The target is a DUF1857 family protein from Gammaproteobacteria, and the binder is a nanobody, a single antibody domain that reaches its target mainly through three loops, CDR1, CDR2 and CDR3. Both chains are numbered sequentially from the first residue shown, so the nanobody numbers do not follow an antibody scheme.

Target sequence: MLHFEHTIVINEPRQPAHERIDIESLWKALLFRARYPGHFNPALKCRLLNEQENSFTRVIIAGEMELHDEVTLIPGQEIRTLIDGRHQSMHAESVTRIEQPAPGVLQIRFIYRRDSLGEQGGIDADAYLKSAYVQNDREAVATIREMIAHGWSAAHM
Starting nanobody sequence: EVQLAESGGGLVEPGGSLRLSCAASGRISNIVQMGWGRQAPGKQRELVATISSRGSTYYVDSVKGRFTISRDNAKNTVYLQMNSLKPEDTAVYYCNAVVLSGFIILGVSWGQGTQVTVSS

Backbone model:
Amino acid sequence: MLHFEHTIVINEPRQPAHERIDIESLWKALLFRARYPGHFNPALKCRLLNEQENSFTRVIIAGEMELHDEVTLIPGQEIRTLIDGRHQSMHAESVTRIEQPAPGVLQIRFIYRRDSLGEQGGIDADAYLKSAYVQNDREAVATIREMIAHGWSAAHM
Amino acid sequence: EVQLAESGGGLVEPGGSLRLSCAASGRISNIVQMGWGRQAPGKQRELVATISSRGSTYYVDSVKGRFTISRDNAKNTVYLQMNSLKPEDTAVYYCNAVVLSGFIILGVSWGQGTQVTVSS
């Protein structure tokens, strides 16, 4: 089981006001990423099912696999995902959490727990996975900053 | 499925240089990171260098300043320029590609490897 976390700082105390992102805008952008991952990576195809106020299912086509990813929302705070390995071909969990650890500081904590690649290609296979998750999240945050800077709003959805 | 084809390995004297190439084919649109690992005899495979689709690079300390990873997005090819080679760089070098599907990483694809031997 591969388990790791990392954080990305969104706002720092001395950051210019025009570069700051408010929590509501950040939440809406993170939810947009969770619902429509193809806007962040066009190769990702995802169909939504069972939409409820604070949950939905993503049907993800991953090579030959079809995976059902259960998304649970704590509005304004967390997005949790689960592909349950007891019922599917792989196990993957994530948490994306908005945090305010100090005045003027806004950050995102990403937590991952999933099946390890382990001995496949050696122990370093998991190191490559971790590197790619971290980089993918950093690129997603960069995209979110550009979207908000150019006037993106979930109200147009 | 991603296929990787490595080339450029060989025998070289200490202080010499080699350039490795790795061409990706198949479902390449899902690739978010490419890189190189190496495995010396009797050792575990270790990370050497990575490059993201946006061009961000990472190197292990033992190769910083000597190795340079680069990519040609039009050809879906990554290169590893290896300079100032040392006997401890002797290994099979494997190209890899990380394929992502949303928050799920489907896996790491590895090439067949290319031998680099540094000896007098």

The starting design lies across a surface built from a target helix, neighboring strands and the loops between them. CDR3 does much of the work. Its Phe103 packs on the target's Arg58, Ile104 on Ile83 and Met90, and Ile105 on Leu129 and Tyr133, while the backbone of Ile105 hydrogen-bonds to Arg114 and Tyr133. CDR2 faces the far end of the helix, where Ser52 bonds to Glu139 and Arg54 packs on Glu139 and bonds to Thr143. From CDR1, Gln33 bonds to Ser131, and several framework residues lean on Tyr128. All structures and binding effects described here are computed estimates, and only experiments could confirm them.

The first step makes one swap in CDR2, threonine 50 to proline. Computed binding is about unchanged, so the starting design remains the parent. Thr50 packs on the target's Tyr128, and Pro50 has no steady contact. The backbone hydrogen bond from Trp36 to Tyr128 also goes, while Phe103 gains packing on Pro37 and Trp110 on Ile123. These small gains may offset the losses.

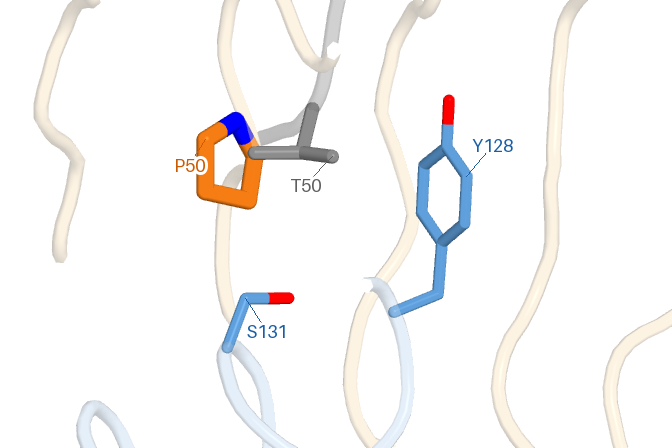
Threonine 50 to proline, with the old side chain in gray, the new one in orange, and the target's Tyr128 and Ser131 in blue. Dashes in these pictures mark polar contacts in a single prediction; a bond that most other predictions lack is treated as absent in the text.

The second step changes two CDR3 residues together, asparagine 96 to lysine and isoleucine 104 to phenylalanine. The predicted effect is negative, and the parent stays. In the parent, Asn96 packs on Tyr128 and Ile104 sits against Ile83 and Met90. The model cannot place either new side chain reliably, so the contacts do not explain the result, nor can the two swaps be told apart.

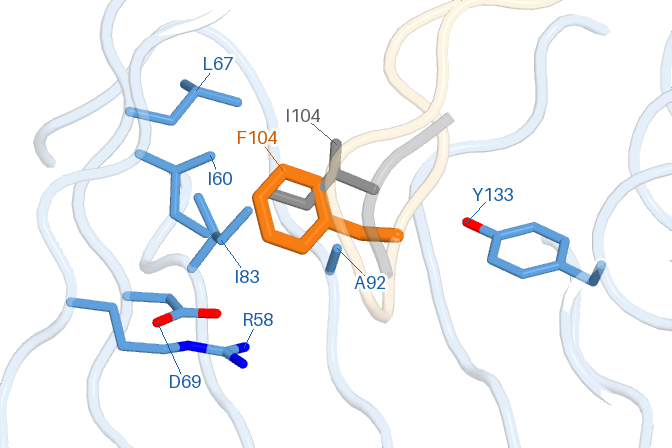
Isoleucine 104 to phenylalanine, near the target's Arg58, Ile60, Leu67, Asp69, Ile83, Ala92 and Tyr133.

Next comes serine 101 to glycine, in CDR3. The score hardly moves, and the parent is kept. Ser101 only grazes Leu44 and the strand residues Ile60, Ile61 and Ala62, and Gly101 touches nearly the same set just as lightly. Probably so small a side chain had little contact to give up.

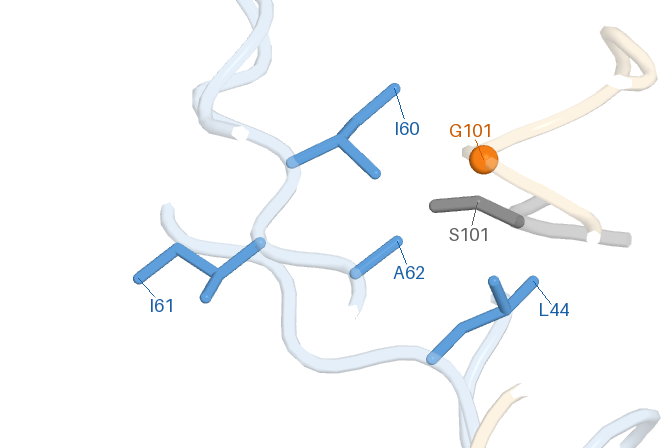
Serine 101 to glycine, beside the target's Leu44, Ile60, Ile61 and Ala62.

The fourth step swaps leucine 106 to threonine, also in CDR3. The modelled interaction gets stronger, and this design becomes the parent. The contacts do not show why. Leu106 packs on Ala62, whereas Thr106 holds no steady contact. Trp36 loses its backbone bond to Tyr128, Thr50 its packing there, and Val108 its packing on Leu117. Against that, there is only new packing by Phe103 on Pro37 and by Trp110 on Ile123.

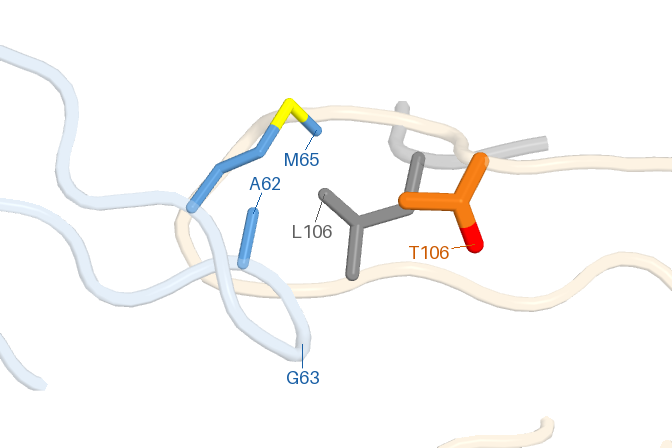
Leucine 106 to threonine, facing the target's Ala62, Gly63 and Met65.

In CDR1, valine 32 to phenylalanine follows. The result is superior by the score, and the swap is carried forward. Val32 has no steady contact with the target, but Phe32 packs on Ala132 and Asn136, both on the helix, and the backbone of Gly37 regains a hydrogen bond to Tyr128. A likely reason is size: the larger aromatic ring covers helix surface that valine leaves open.

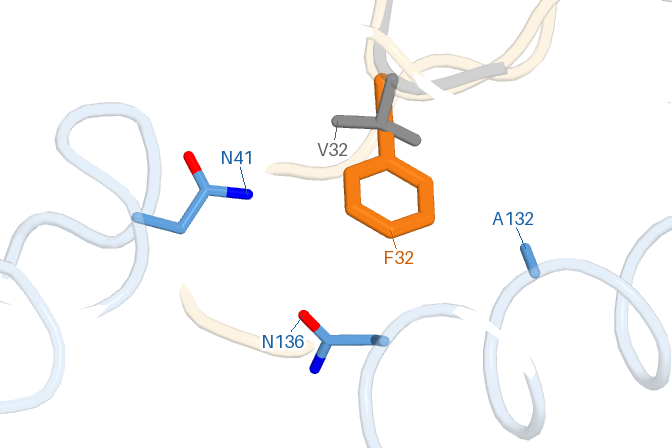
Valine 32 to phenylalanine, with the target's Asn41, Ala132 and Asn136.

The sixth step pairs serine 52 to threonine in CDR2 with serine 101 to alanine in CDR3. Computed binding goes up, and the pair enters the parent. Thr52 keeps the hydrogen bond to Glu139 and adds packing on Gln135 and Glu139, perhaps helped by its extra methyl group. Ala101 loses serine's packing on Ala62 but brushes Leu44, Ile60, Ala62, Met65 and Leu67. Elsewhere, Arg27 forms a salt bridge with Glu64 and the Asn30 side chain bonds to the backbone of Ala62, while Gln33 loses its bond to Ser131. The gain belongs to the pair, since neither swap is tried alone.

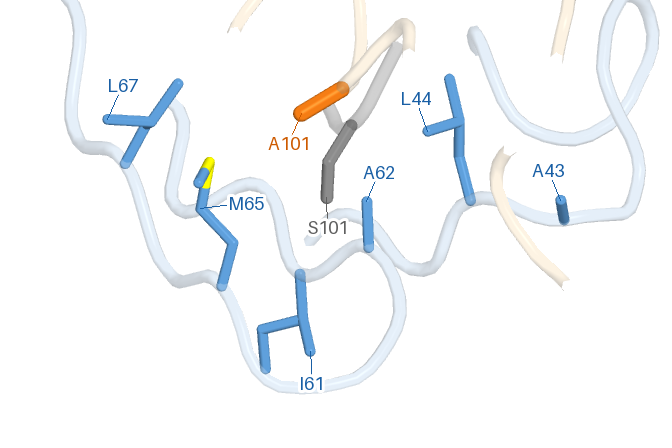
Serine 101 to alanine, among the target's Ala43, Leu44, Ile61, Ala62, Met65 and Leu67.

Arginine 54 to tyrosine is the next swap, in CDR2. It proves far inferior by the score, and the parent is unchanged. Arg54 packs on Glu139 and bonds to Thr143. Tyr54 still packs on Glu139, and its side chain finds a new bond to the backbone of Phe40, but the link to Thr143 is gone. The loss of a positive charge beside the acidic Glu139 probably matters more than the bond gained.

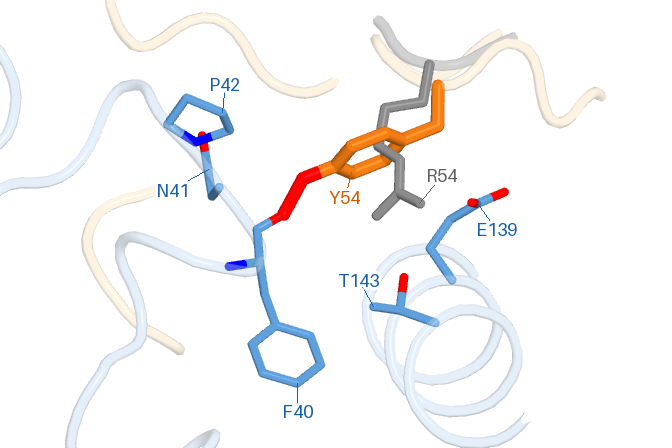
Arginine 54 to tyrosine, near the target's Phe40, Asn41, Pro42, Glu139 and Thr143.

The eighth step joins threonine 52 to glutamate in CDR2 with threonine 106 to valine in CDR3. The predicted effect is strongly negative, and both are dropped. Glu52 still packs on Gln135 but loses threonine's hydrogen bond to Glu139 and puts a second negative charge close to it. Val106 packs on Met65, just as Thr106 does in this parent. Repulsion between the two acids is the likelier cause, though the swaps were not separated.

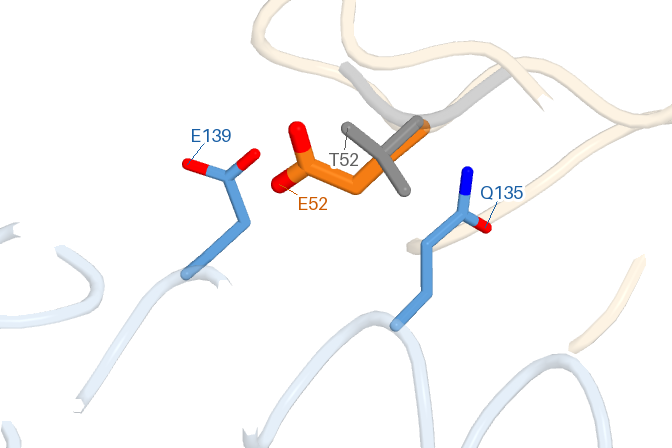
Threonine 52 to glutamate, beside the target's Gln135 and Glu139.

Another pair comes next, asparagine 30 to serine in CDR1 and leucine 100 to isoleucine in CDR3. Computed binding goes down, and the parent stands. Asn30 bonds through its side chain to the backbone of Ala62 and packs on that residue, while Ser30 holds nothing steadily. Ile100 packs on Asn136 as Leu100 does. The contacts point toward the shorter Ser30 as the weaker half, but this step alone cannot settle it.

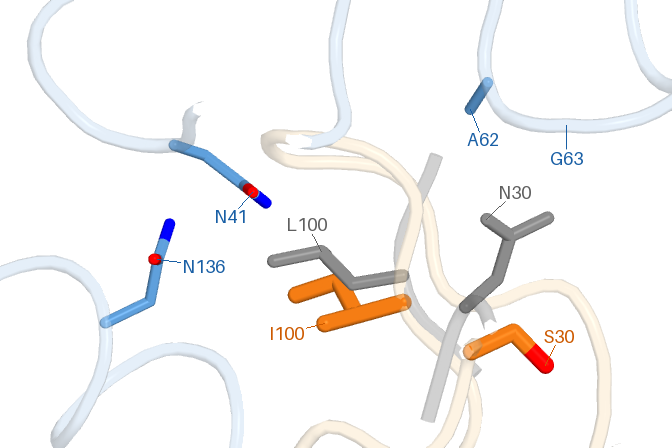
Leucine 100 to isoleucine and asparagine 30 to serine, with the target's Asn41, Ala62, Gly63 and Asn136.

In the tenth step, glycine 102 in CDR3 becomes valine. The modelled interaction gets weaker, so glycine stays in the parent. Gly102 merely skims Leu44, Ile60 and Asn136. Val102 packs on Pro37, Leu44 and Ile60, and its backbone bonds to Asn136; the one listed loss is Ser56's packing on Glu139. On contacts alone this should look like an improvement, so they do not explain the drop.

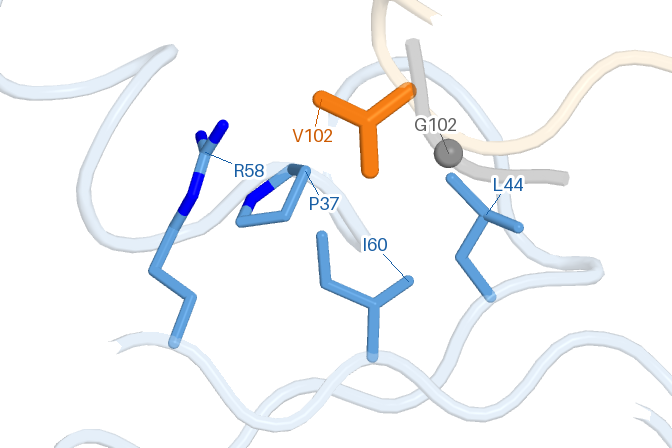
Glycine 102 to valine, around the target's Pro37, Leu44, Arg58 and Ile60.

Alanine 101 to methionine returns to a CDR3 position already seen. The predicted effect is positive, and Met101 joins the parent. Ala101 touches its neighbors only lightly, whereas Met101 packs on Ile60, Ile61, Met65, Glu66 and Leu67, all in strands. Phe32 also reaches Glu139, and Phe103 reaches Ala34 and Thr81, though Asn30 gives up its bond to the backbone of Ala62. The long, nonpolar side chain probably suits this largely greasy patch.

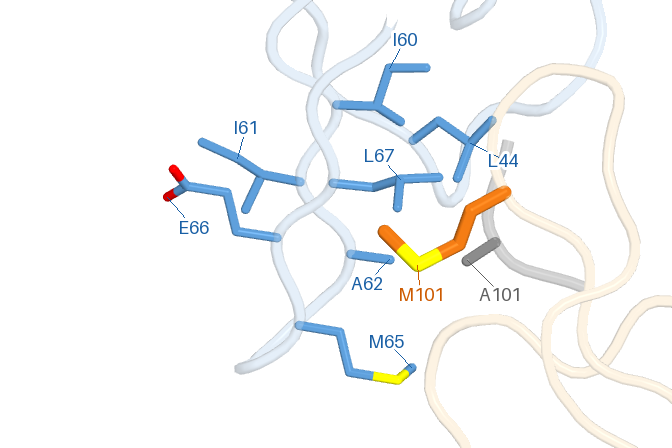
Alanine 101 to methionine, over the target's Leu44, Ile60, Ile61, Ala62, Met65, Glu66 and Leu67.

The twelfth step tries leucine 100 to isoleucine by itself. Computed binding stays about level, and leucine is retained. Both side chains pack on Asn136, as might be expected of two nonpolar residues of equal size. This strengthens the suspicion that Ser30 caused the drop when the two swaps came together, although the parent has since gained Met101.

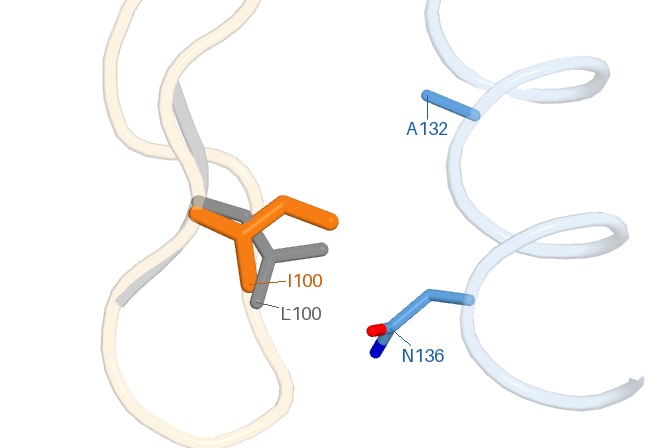
Leucine 100 to isoleucine, near the target's Ala132 and Asn136.

Serine 56 to glycine in CDR2 is then combined with isoleucine 105 to valine in CDR3. By the score the pair is roughly even with the parent, which is kept. Ser56 has a hydrogen bond to Glu139 that Gly56, lacking a side chain, cannot replace. Val105 keeps the backbone bonds to Arg114 and Tyr133 and the packing on Leu129 and Tyr133, but not that on Ala132. Gln33 gains bonds to Ser131 and to the backbone of Ala132, which may balance these losses.

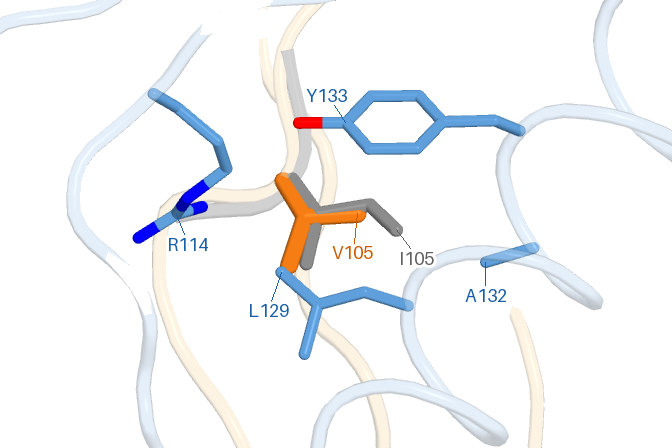
Isoleucine 105 to valine, with the target's Arg114, Leu129, Ala132 and Tyr133.

The fourteenth step combines threonine 57 to leucine in CDR2 with isoleucine 105 to methionine in CDR3. The modelled interaction gets stronger, and both swaps are carried forward. Thr57 only brushes Gln135, while Leu57 forms a hydrogen bond to it through its backbone. Met105 keeps its backbone bonds to Arg114 and Tyr133, and trades packing on Leu129 for packing on Asn136. Leu100 shifts from Asn136 to Asn41 and Leu44. Methionine's longer side chain may help it reach Asn136, but the gain cannot be divided between the two swaps.

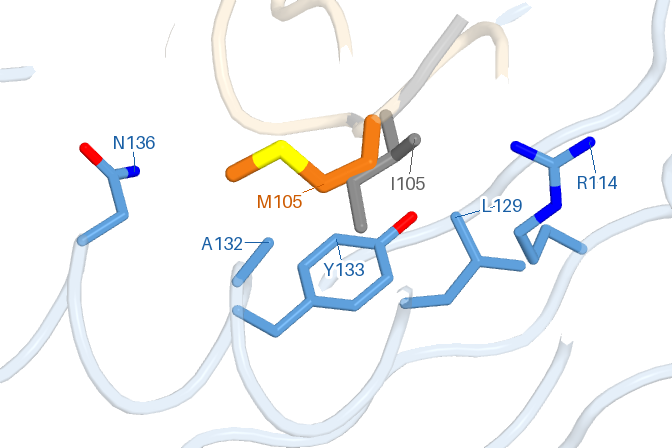
Isoleucine 105 to methionine, beside the target's Arg114, Leu129, Ala132, Tyr133 and Asn136.

The fifteenth step swaps phenylalanine 32 to alanine in CDR1 and phenylalanine 103 to aspartate in CDR3. Computed binding falls sharply, and the parent is retained. Phe32 packs on Ala132, Gln135, Asn136 and Glu139, and Ala32 keeps none of this. Phe103 packs on Arg33, Ala34, Arg58 and Thr81, and Asp103 offers only a salt bridge with Arg58. One new charge pair probably cannot make up for two lost aromatic surfaces, though the share due to each is unknown.

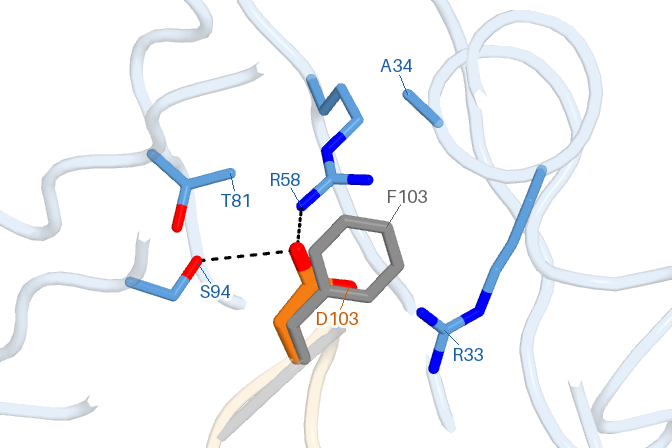
Phenylalanine 103 to aspartate, among the target's Arg33, Ala34, Arg58, Thr81 and Ser94.

The best design overall is therefore the parent formed at the fourteenth step. It differs from the start by Phe32, Thr52, Leu57, Met101, Met105 and Thr106, and its predicted binding is far stronger.

Final nanobody sequence: EVQLAESGGGLVEPGGSLRLSCAASGRISNIFQMGWGRQAPGKQRELVATITSRGSLYYVDSVKGRFTISRDNAKNTVYLQMNSLKPEDTAVYYCNAVVLMGFIMTGVSWGQGTQVTVSS

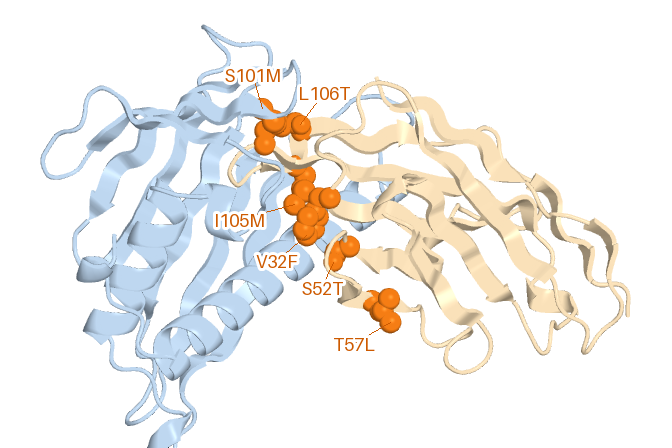
The whole final complex, with the target in pale blue, the binder in pale orange, and side chains that differ from the start as orange spheres.

Taken together, the predictions favor a binder that covers the target's helix and strands with nonpolar side chains and meets Glu139 with suitable polar ones. At position 32, a large aromatic residue is favored against Ala132 and Asn136. At 101, glycine does no better than serine, while methionine improves on alanine by filling the patch around Ile60, Met65 and Leu67. Phe103 and Ile104 look worth keeping, though their replacements were tested only alongside other swaps. Methionine at 105 and leucine at 57 are favored as a pair.

Around Glu139, the predictions favor arginine at 54 and a small hydroxyl residue at 52, with threonine in the best design. They warn against tyrosine at 54 and, with less certainty, against glutamate at 52. Asn30 seems useful for its hold on Ala62, and glycine is preferred to valine at 102. Positions 50 and 100 tolerate the single changes tried. Threonine is favored over leucine at 106 for reasons the contacts leave open, a reminder, like Val102, that counting contacts does not by itself predict the better design.